# Designing a nanobody against a Solibacillus monooxygenase

Target, an antibiotic biosynthesis monooxygenase from Solibacillus: MFTVTNRICVKKGFGHKMAPAFIASKSLLNWDGFNKVEVNVCTQPEDHDEMNIMSYWDTLEQFESWRISDDFKAIHSRQASGSGESPVISNRVVISEIAGVLAK

Starting nanobody, numbered sequentially along the chain: QVKLEESGGGSVQTGGSLRLTCAASGRILTINEMGWFRQAPGKEREFVSGILFFLGRTGYADSVKGRFTISRDNAKNTVDLQMNSLKPEDTAIYYCAAAEESRWNDSGGDMDYWGQGTQVTVSS

Computed backbone of the complex, before any changes:
Amino acid sequence: MFTVTNRICVKKGFGHKMAPAFIASKSLLNWDGFNKVEVNVCTQPEDHDEMNIMSYWDTLEQFESWRISDDFKAIHSRQASGSGESPVISNRVVISEIAGVLAK
Amino acid sequence: QVKLEESGGGSVQTGGSLRLTCAASGRILTINEMGWFRQAPGKEREFVSGILFFLGRTGYADSVKGRFTISRDNAKNTVDLQMNSLKPEDTAIYYCAAAEESRWNDSGGDMDYWGQGTQVTVSS
Repeated sequence: MFTVTNRICVKKGFGHKMAPAFIASKSLLNWDGFNKVEVNVCTQPEDHDEMNIMSYWDTLEQFESWRISDDFKAIHSRQASGSGESPVISNRVVISEIAGVLAK
Repeated sequence: QVKLEESGGGSVQTGGSLRLTCAASGRILTINEMGWFRQAPGKEREFVSGILFFLGRTGYADSVKGRFTISRDNAKNTVDLQMNSLKPEDTAIYYCAAAEESRWNDSGGDMDYWGQGTQVTVSS
């Protein structure tokens, strides 16, 4: 099982404000191998907010199938049509294999 | 590693059109920006156009705005530059570049990977 995390720096004050947009699409729930997505917001930095959009996948192949799909393109194209300067400063995608779990 | 391969360069008359294609291969799932730079003889490499994969935003240098269009084929992992109304001043080696970190308000930020370049020549 893998995590794919989009690490996003946004303008100060926008982390919690933008979070609902990252779980708005229901189409992802129908994809084989998708388990969940979590939106984490860190407000500790003084000059920006940090967001981590962490998705959980059975395999990287299943994630790649979604990543290259029309569903993915449609979600990201809609968000790109916004007016004015985006509150997003930067982003980076990190792929990790889950090496262990301790859960109640 | 990520490998970038440019194609579509060549010679054209003033007012003509060319389409460049950059194909990305290797560890591409973490690439979040691709773009085009160019270098004319005796000049520094300059930003031409870029596309940010997250939210799909595009950017253009002022000198090419309205004439060039950048687009991405998500399924093929290719980025195209459609160059219309070409001028002799557009003559350069055109380089594809890619980055793992996308800088949204800073066109042509630091790039991690570079292609070998393709020659574009625009004659009078």

All structures and binding outcomes here are computed predictions, with no experiment behind them.

## Trial 1

Problem: How is predicted binding affected by Leu55Gly in the binder's CDR2?

Solution: Positively, and this variant becomes the template. Leucine rests against target Gln79, whereas glycine only grazes His76, Gln79 and Ala80. Binder Asn105 gains hydrogen bonds to the backbone of target Ser86 and Val88, so a smaller, more flexible residue may let the loops settle better.

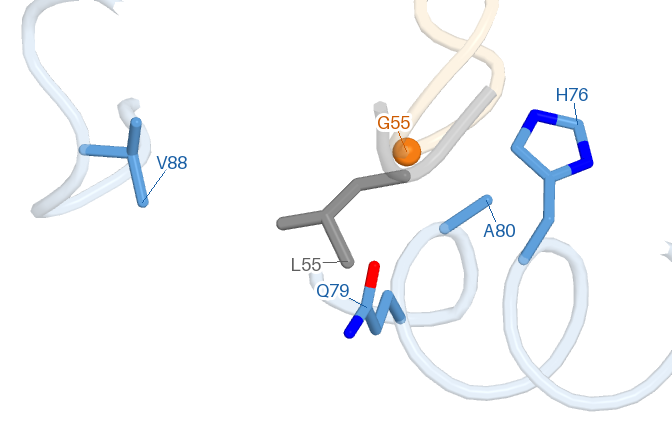
Leu55Gly near target His76, Gln79 and Ala80, with the old side chain gray, the new one orange and target residues blue. Only one of the repeated predictions is pictured each time, with dashes for its possible hydrogen bonds; only those that persist from model to model count as bonds in the text.

## Trial 2

Problem: If we make Trp104Ala in CDR3, do we lose predicted affinity?

Solution: No, it holds about level, and the template stays. Tryptophan lies across target Ser86, Val88, Ile89 and Ser90 and hydrogen-bonds to Asn91. Alanine keeps only the backbone hydrogen bond with target Ile89. The ring appears dispensable, perhaps because binder Phe54 and Ser102 pick up contacts nearby.

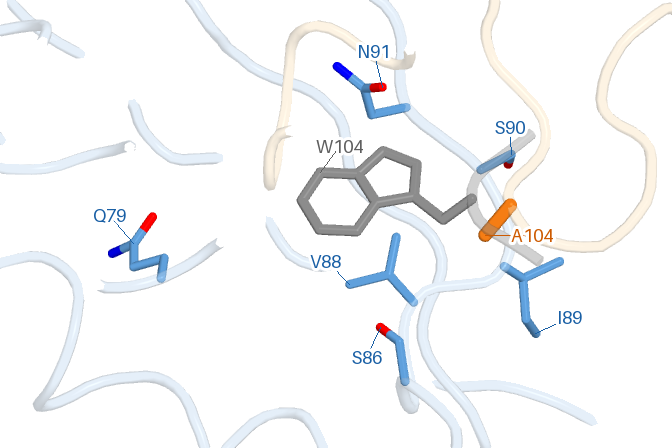
Trp104Ala beside target Ser86, Val88, Ile89, Ser90 and Asn91.

## Trial 3

Problem: Is the predicted effect of Phe53Leu/Gly55Arg in CDR2 enhancing, neutral or detrimental?

Solution: Detrimental, so neither is kept. Either residue at 53 only brushes the target. Arg55 adds hydrogen bonds to target Ser86 and the Gln79 backbone, but binder Asn105 loses its bond to Val88. New contacts at one position can come with losses at another.

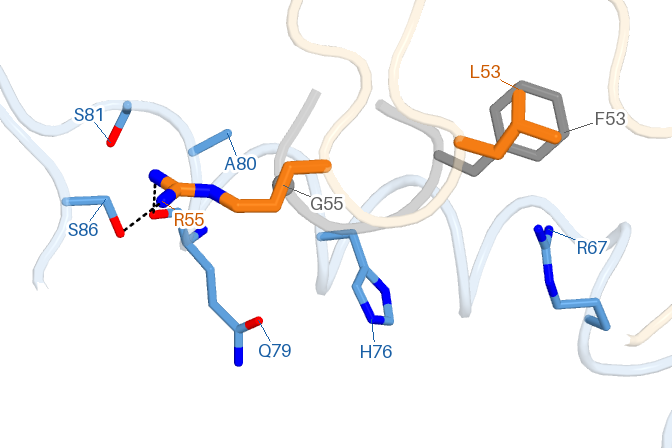
Phe53Leu/Gly55Arg with target Arg67, Gln79, Ala80 and Ser86.

## Trial 4

Problem: What does Asn32Phe/Phe54Tyr do to predicted binding?

Solution: It weakens it greatly, and the template stands. In the template, Asn32 of CDR1 hydrogen-bonds to target Asn91, and Phe54 of CDR2 lightly touches the same residue. The variant cannot be placed reliably. Crowding by the larger side chains is plausible, but neither can be singled out.

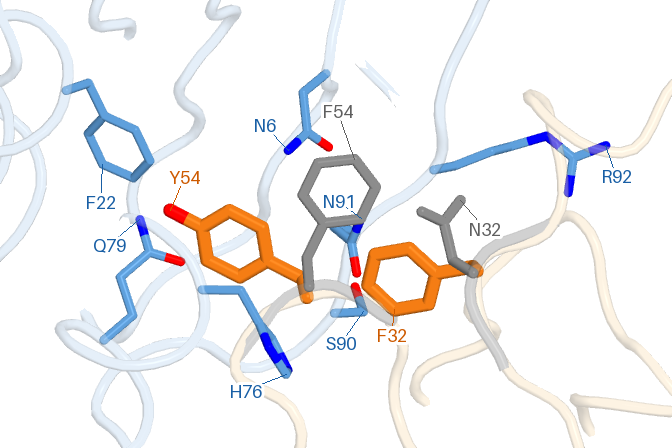
Asn32Phe/Phe54Tyr laid onto the template's pose, near target Asn6, His76 and Asn91.

## Trial 5

Problem: Does Arg57Ile/Trp104Val cost us predicted affinity?

Solution: No, it is roughly unchanged, and we keep the template. In CDR2, Ile57 gives up arginine's contacts with target Gly84 and Ser86. Val104 sits against target Val88 and Ile89 and preserves the backbone bond to Ile89. Again, that bond seems to matter more than a large side chain.

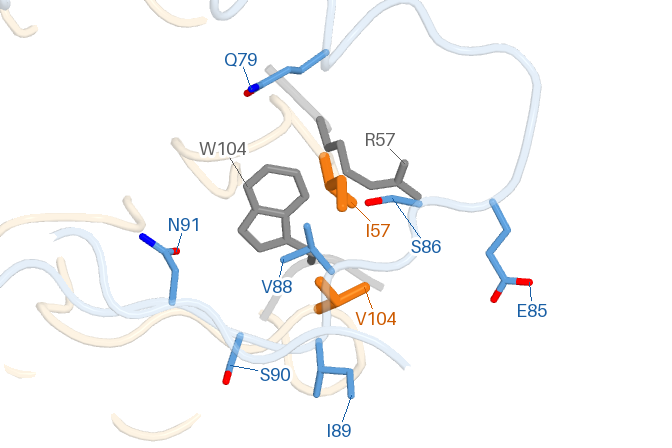
Arg57Ile/Trp104Val beside target Ser86, Val88 and Ile89.

## Trial 6

Problem: How would you classify Phe53Pro/Gly55Leu for predicted affinity: enhancing, neutral or detrimental?

Solution: Detrimental, and both are dropped. Pro53 loses phenylalanine's faint contacts, Leu55 merely skims target His76, and binder framework residue Asn74 loses a bond to the Arg67 backbone. This fits a preference for glycine at 55, though proline may also distort the loop.

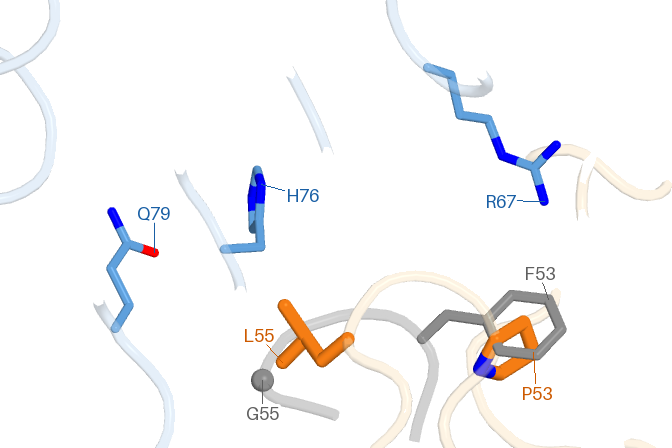
Phe53Pro/Gly55Leu near target Arg67, His76 and Gln79.

## Trial 7

Problem: How does predicted binding respond to Ile28Trp/Thr30Ser/Leu52Gln?

Solution: It improves, and all three enter the template. In CDR1, Ile28 has no lasting contact, but tryptophan lies against target Glu64, Arg67 and Ile68, where its broad ring can cover a helix surface. Ser30 touches target Val93 and Ile95 more lightly than threonine, and position 52 in CDR2 stays out of contact. Trp28 is the likeliest contributor, though it is not tested alone.

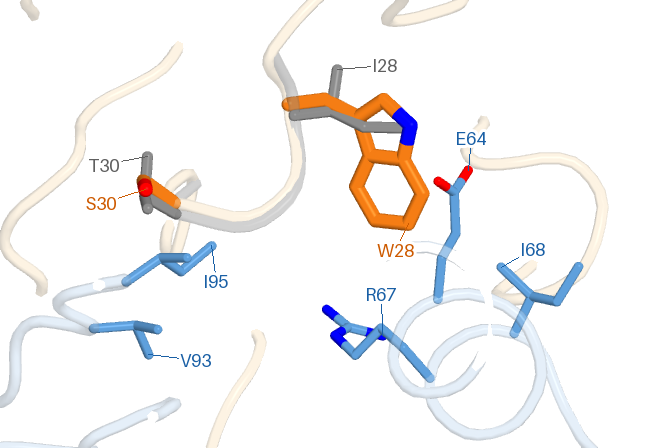
Ile28Trp/Thr30Ser with target Glu64, Arg67, Ile68, Val93 and Ile95.

## Trial 8

Problem: If we make Ser30Ala/Ser102Arg, is affinity expected to fall?

Solution: Yes, so the template stays. Ala30 brushes target Val93 and Ile95 as serine does. In CDR3, Arg102 keeps the backbone pairing with target Asn91 but gains nothing through its long side chain. Binder Phe54 shifts away from target Ile8 and Phe22. These contacts leave the cause unclear.

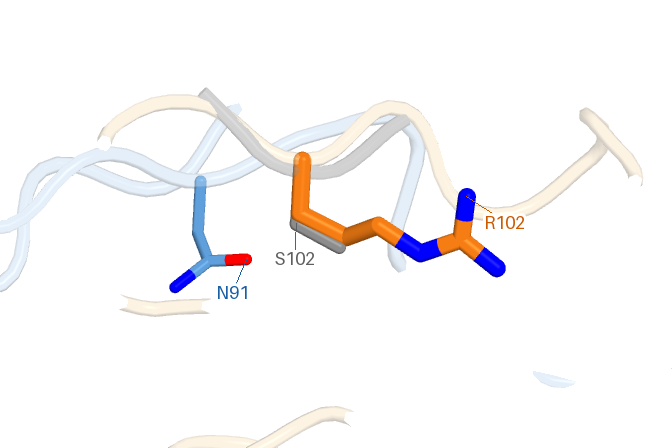
Ser102Arg beside target Asn91.

## Trial 9

Problem: Do you expect Glu100Asp in CDR3 to be enhancing, neutral or detrimental?

Solution: Detrimental in the prediction, so glutamate stays. Both acids form a salt bridge with target Arg92. Aspartate is one methylene shorter and may reach it with poorer geometry, although the contacts alone do not show this.

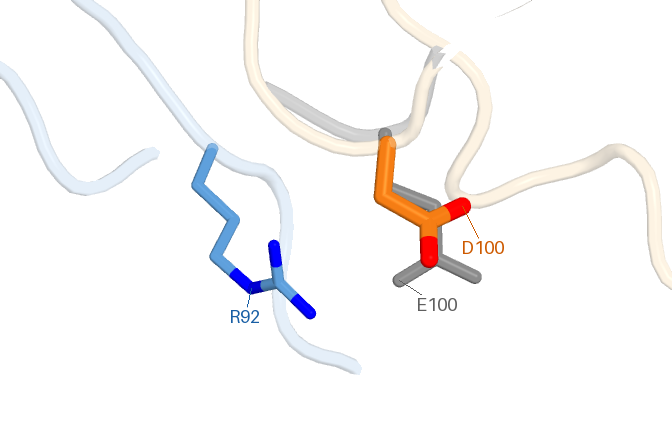
Glu100Asp beside target Arg92.

## Trial 10

Problem: How is predicted binding affected by Gly56Asn/Trp104Ala?

Solution: Positively, and the pair joins the template. In CDR2, Asn56 just reaches target Ala80, where glycine has no stable contact. Ala104 sheds the ring's contacts but touches target Ile89 and retains the backbone bond to it. Trp104Ala alone is neutral on an earlier template, which hints at a role for Asn56 or the combination.

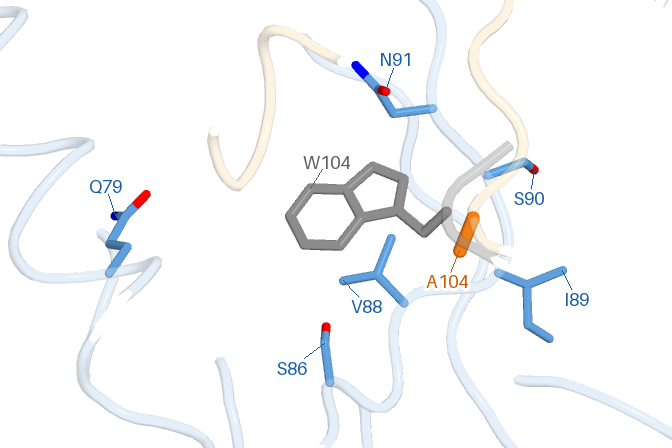
Trp104Ala with target Ser86, Val88, Ile89 and Ser90.

## Trial 11

Problem: If we make Glu100Asp on this template, do we lose predicted affinity?

Solution: Yes, a great deal, and glutamate is retained. The salt bridge to target Arg92 persists, so the contacts do not explain the size of the drop. Matching the charge appears insufficient here.

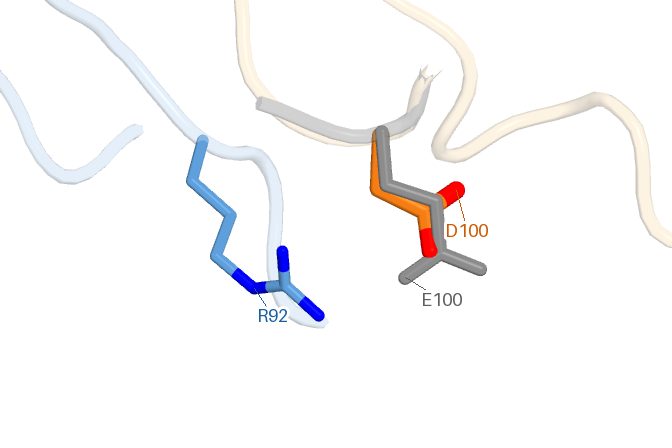
Glu100Asp next to target Arg92.

## Trial 12

Problem: Is Leu29Ile in CDR1 predicted to be enhancing, neutral or detrimental?

Solution: Detrimental, so leucine stays. Leucine nestles among target Phe63, Glu64, Arg67 and Ile95, between helix and strand. Isoleucine keeps these contacts except for Arg67. It branches closer to the backbone, which probably fits this site less well.

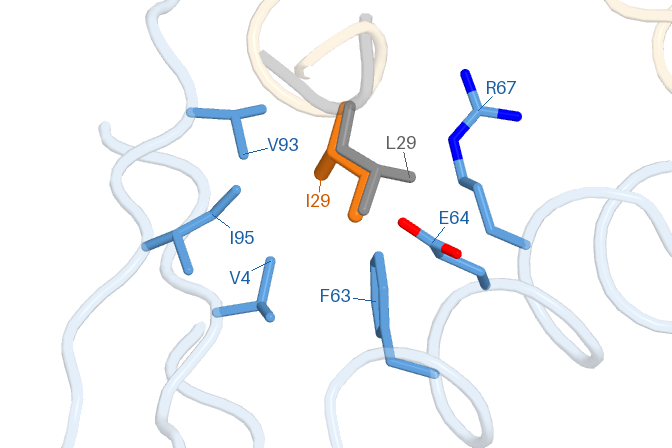
Leu29Ile among target Phe63, Glu64, Arg67 and Ile95.

## Trial 13

Problem: What happens to predicted binding with Glu101Tyr in CDR3?

Solution: It weakens, and the mutation is discarded. Glutamate forms a salt bridge with target Arg92, while tyrosine instead touches and hydrogen-bonds to Ser90. That neutral contact apparently cannot replace the charge pair.

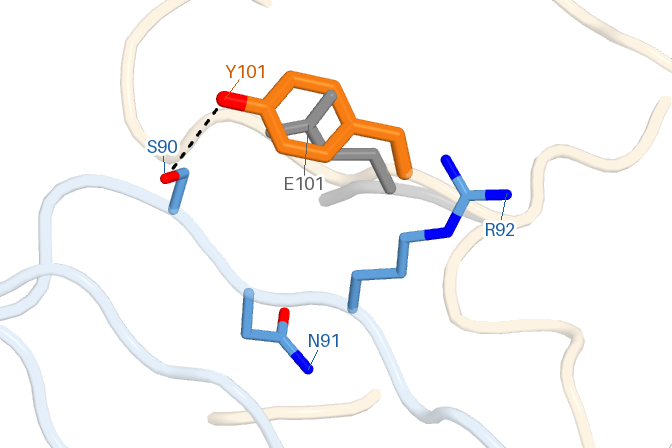
Glu101Tyr near target Ser90, Asn91 and Arg92.

## Trial 14

Problem: Do we give up predicted affinity with Phe54Ile/Asn56Arg/Glu100Asp?

Solution: Yes, heavily, and the template stands. No dependable binding pose emerges. The mutations remove the Phe54 ring from target Ile8, Phe22, Val88 and Asn91, put a long cation where Asn56 grazes Ala80, and shorten the acid facing Arg92. Glu100Asp is already very costly alone, so we learn little about the other two.

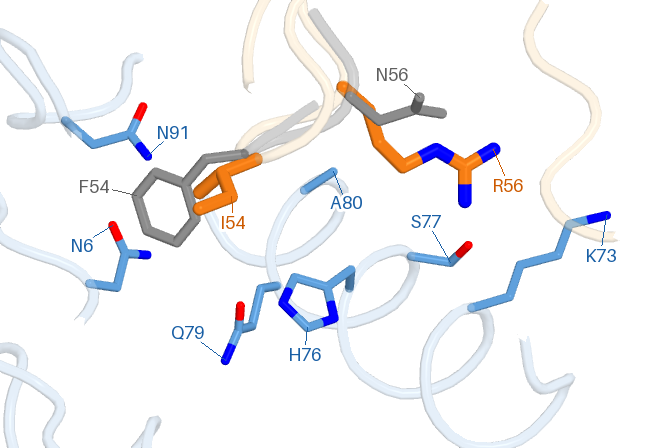
Phe54Ile/Asn56Arg laid onto the template's pose, near target His76, Ala80 and Asn91.

## Trial 15

Problem: Classify the predicted effect of Leu29Phe/Phe54Ala: enhancing, neutral or detrimental?

Solution: Strongly detrimental, and neither is kept. The variant's position on the target is uncertain. Phenylalanine may be too bulky for leucine's site by target Phe63 and Ile95, while alanine cannot cover the surface by Ile8 and Phe22. Either could be responsible.

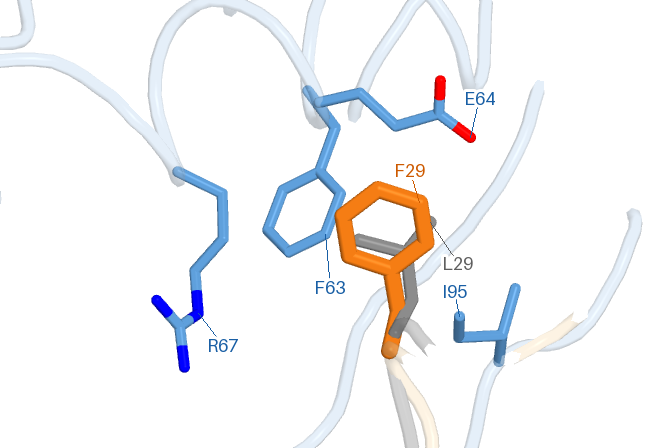
Leu29Phe with target Phe63, Glu64, Arg67 and Ile95.

## Trial 16

Problem: How does Phe54Trp/Arg57Leu/Ser102Phe affect predicted binding?

Solution: Very negatively, so the template stays. Trp54 leaves phenylalanine's partners for target Asn6, Phe63, Arg67, Phe72 and Val93, and binder Asn74 loses its bond to the Arg67 backbone. Leu57, like arginine, hardly meets the target, and Phe102 keeps only the backbone pairing with Asn91. The larger ring at 54 may disturb the fit, but it is not isolated.

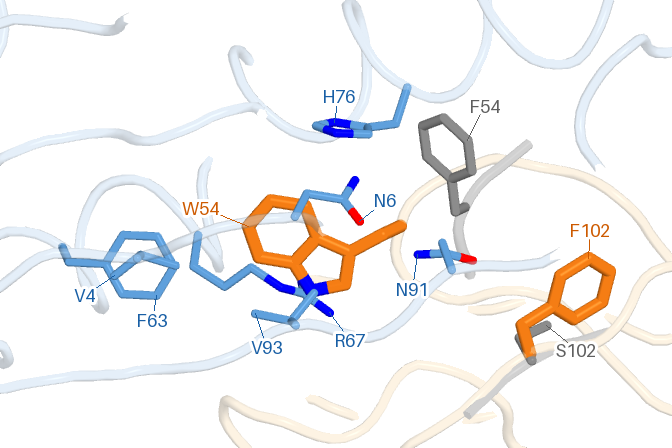
Phe54Trp/Ser102Phe near target Asn6, Phe63, Arg67, Asn91 and Val93.

## Trial 17

Problem: If we make Leu29Arg/Asn32Thr, does predicted affinity drop?

Solution: Yes, and the pair is set aside. Arg29 still touches target Phe63 and Ile95 and gains a salt bridge with Glu64, but loses leucine's contact with Arg67. Thr32 trades the hydrogen bond to target Asn91 for contact with Val93. A charge may be poorly suited to the partly hydrophobic site around position 29.

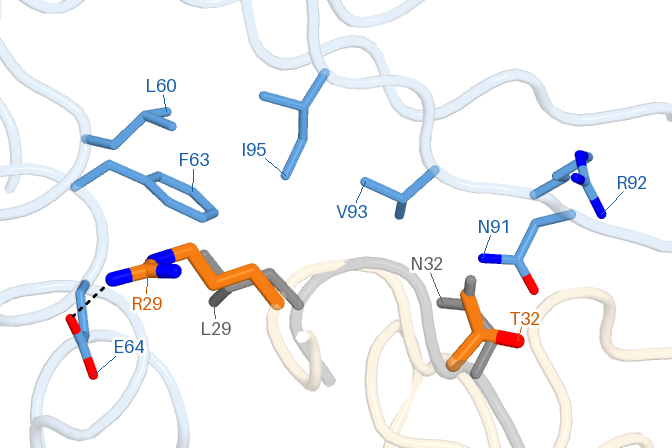
Leu29Arg/Asn32Thr with target Phe63, Glu64, Asn91, Val93 and Ile95.

## Trial 18

Problem: Is the predicted effect of Ser30Glu/Asn32Thr enhancing, neutral or detrimental?

Solution: Enhancing, and this becomes the template. Glu30 rests on target Ile95, which serine only brushes. Thr32 gives up the Asn91 bond and lies against target Arg92 and Val93, a surface that may suit its methyl group. Binder Phe54 moves from Ile8, Phe22 and Val88 to target Phe72, His76 and Val93. Thr32 appears in trial 17 too, which points to Arg29 as the liability there, but the credit here cannot be divided.

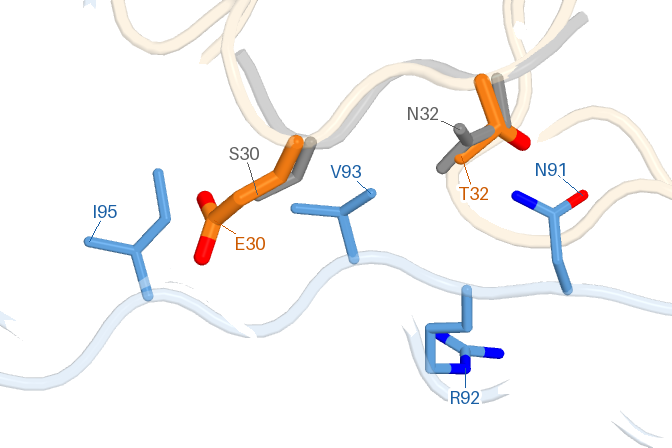
Ser30Glu/Asn32Thr along target Asn91, Arg92, Val93 and Ile95.

## Trial 19

Problem: How is predicted binding affected by Thr32Asn/Glu100Asp?

Solution: Negatively, so the template is unchanged. Asn32 regains the hydrogen bond to target Asn91 but leaves Arg92 and Val93. Asp100 loses the salt bridge with Arg92, and binder Phe54 returns to its earlier partners. Aspartate's earlier results make it a suspect, though the reversal at 32 may contribute.

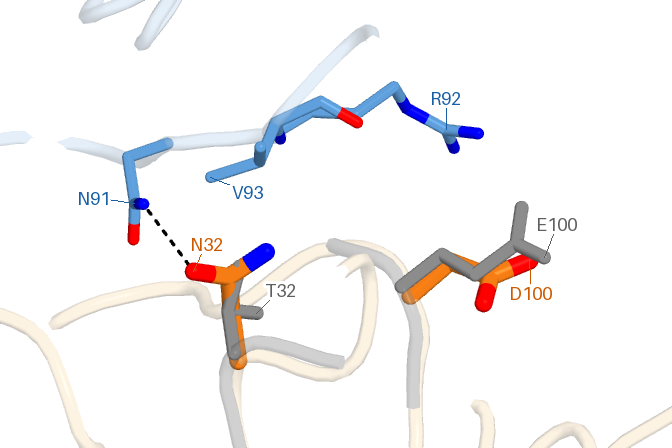
Thr32Asn/Glu100Asp near target Asn91, Arg92 and Val93.

## What this target wants from a binder

The best design comes from trial 18 and carries Ile28Trp/Thr30Glu/Asn32Thr/Leu52Gln/Leu55Gly/Gly56Asn/Trp104Ala. Its interface is modelled with confidence, and it is predicted to bind far better than the starting nanobody.

Final sequence: QVKLEESGGGSVQTGGSLRLTCAASGRWLEITEMGWFRQAPGKEREFVSGIQFFGNRTGYADSVKGRFTISRDNAKNTVDLQMNSLKPEDTAIYYCAAAEESRANDSGGDMDYWGQGTQVTVSS

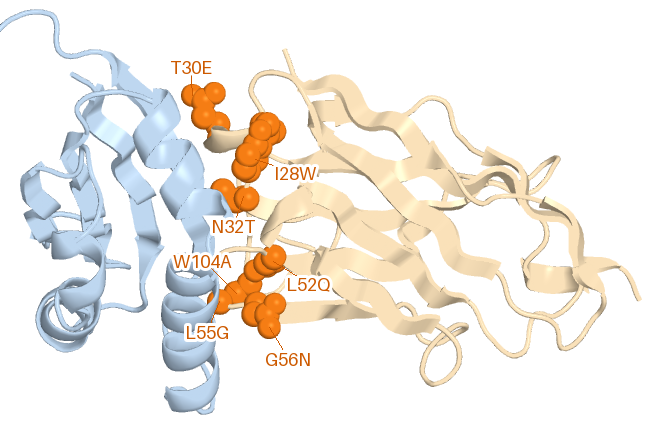
The final complex, with the target pale blue, the binder pale orange and side chains that differ from the start as orange spheres.

In CDR1, the predictions favor a broad aromatic at 28 against target Glu64, Arg67 and Ile68, and leucine at 29 between target Phe63 and Ile95. Glu30 and Thr32 are favored as a pair along the target strand from Arg92 to Ile95. In CDR2, they favor glycine at 55 and phenylalanine at 54, which finishes against target Phe72, His76 and Val93. Every replacement of Phe54 fares far worse, though always alongside other mutations. Framework Asn74, never mutated, hydrogen-bonds to target Arg67 and the Ile68 backbone.

In CDR3, the predictions favor glutamates at both 100 and 101, paired with target Arg92. Binder positions 102 and 104 bond through their backbones to target Asn91 and Ile89, and small side chains suffice there.

The predictions argue against shortening Glu100, replacing the charge at 101, or changing the shape or charge of Leu29. They also discourage combinations that put large side chains at 32, 55 or 102, and they show that an added hydrogen bond or salt bridge need not improve the interface as a whole.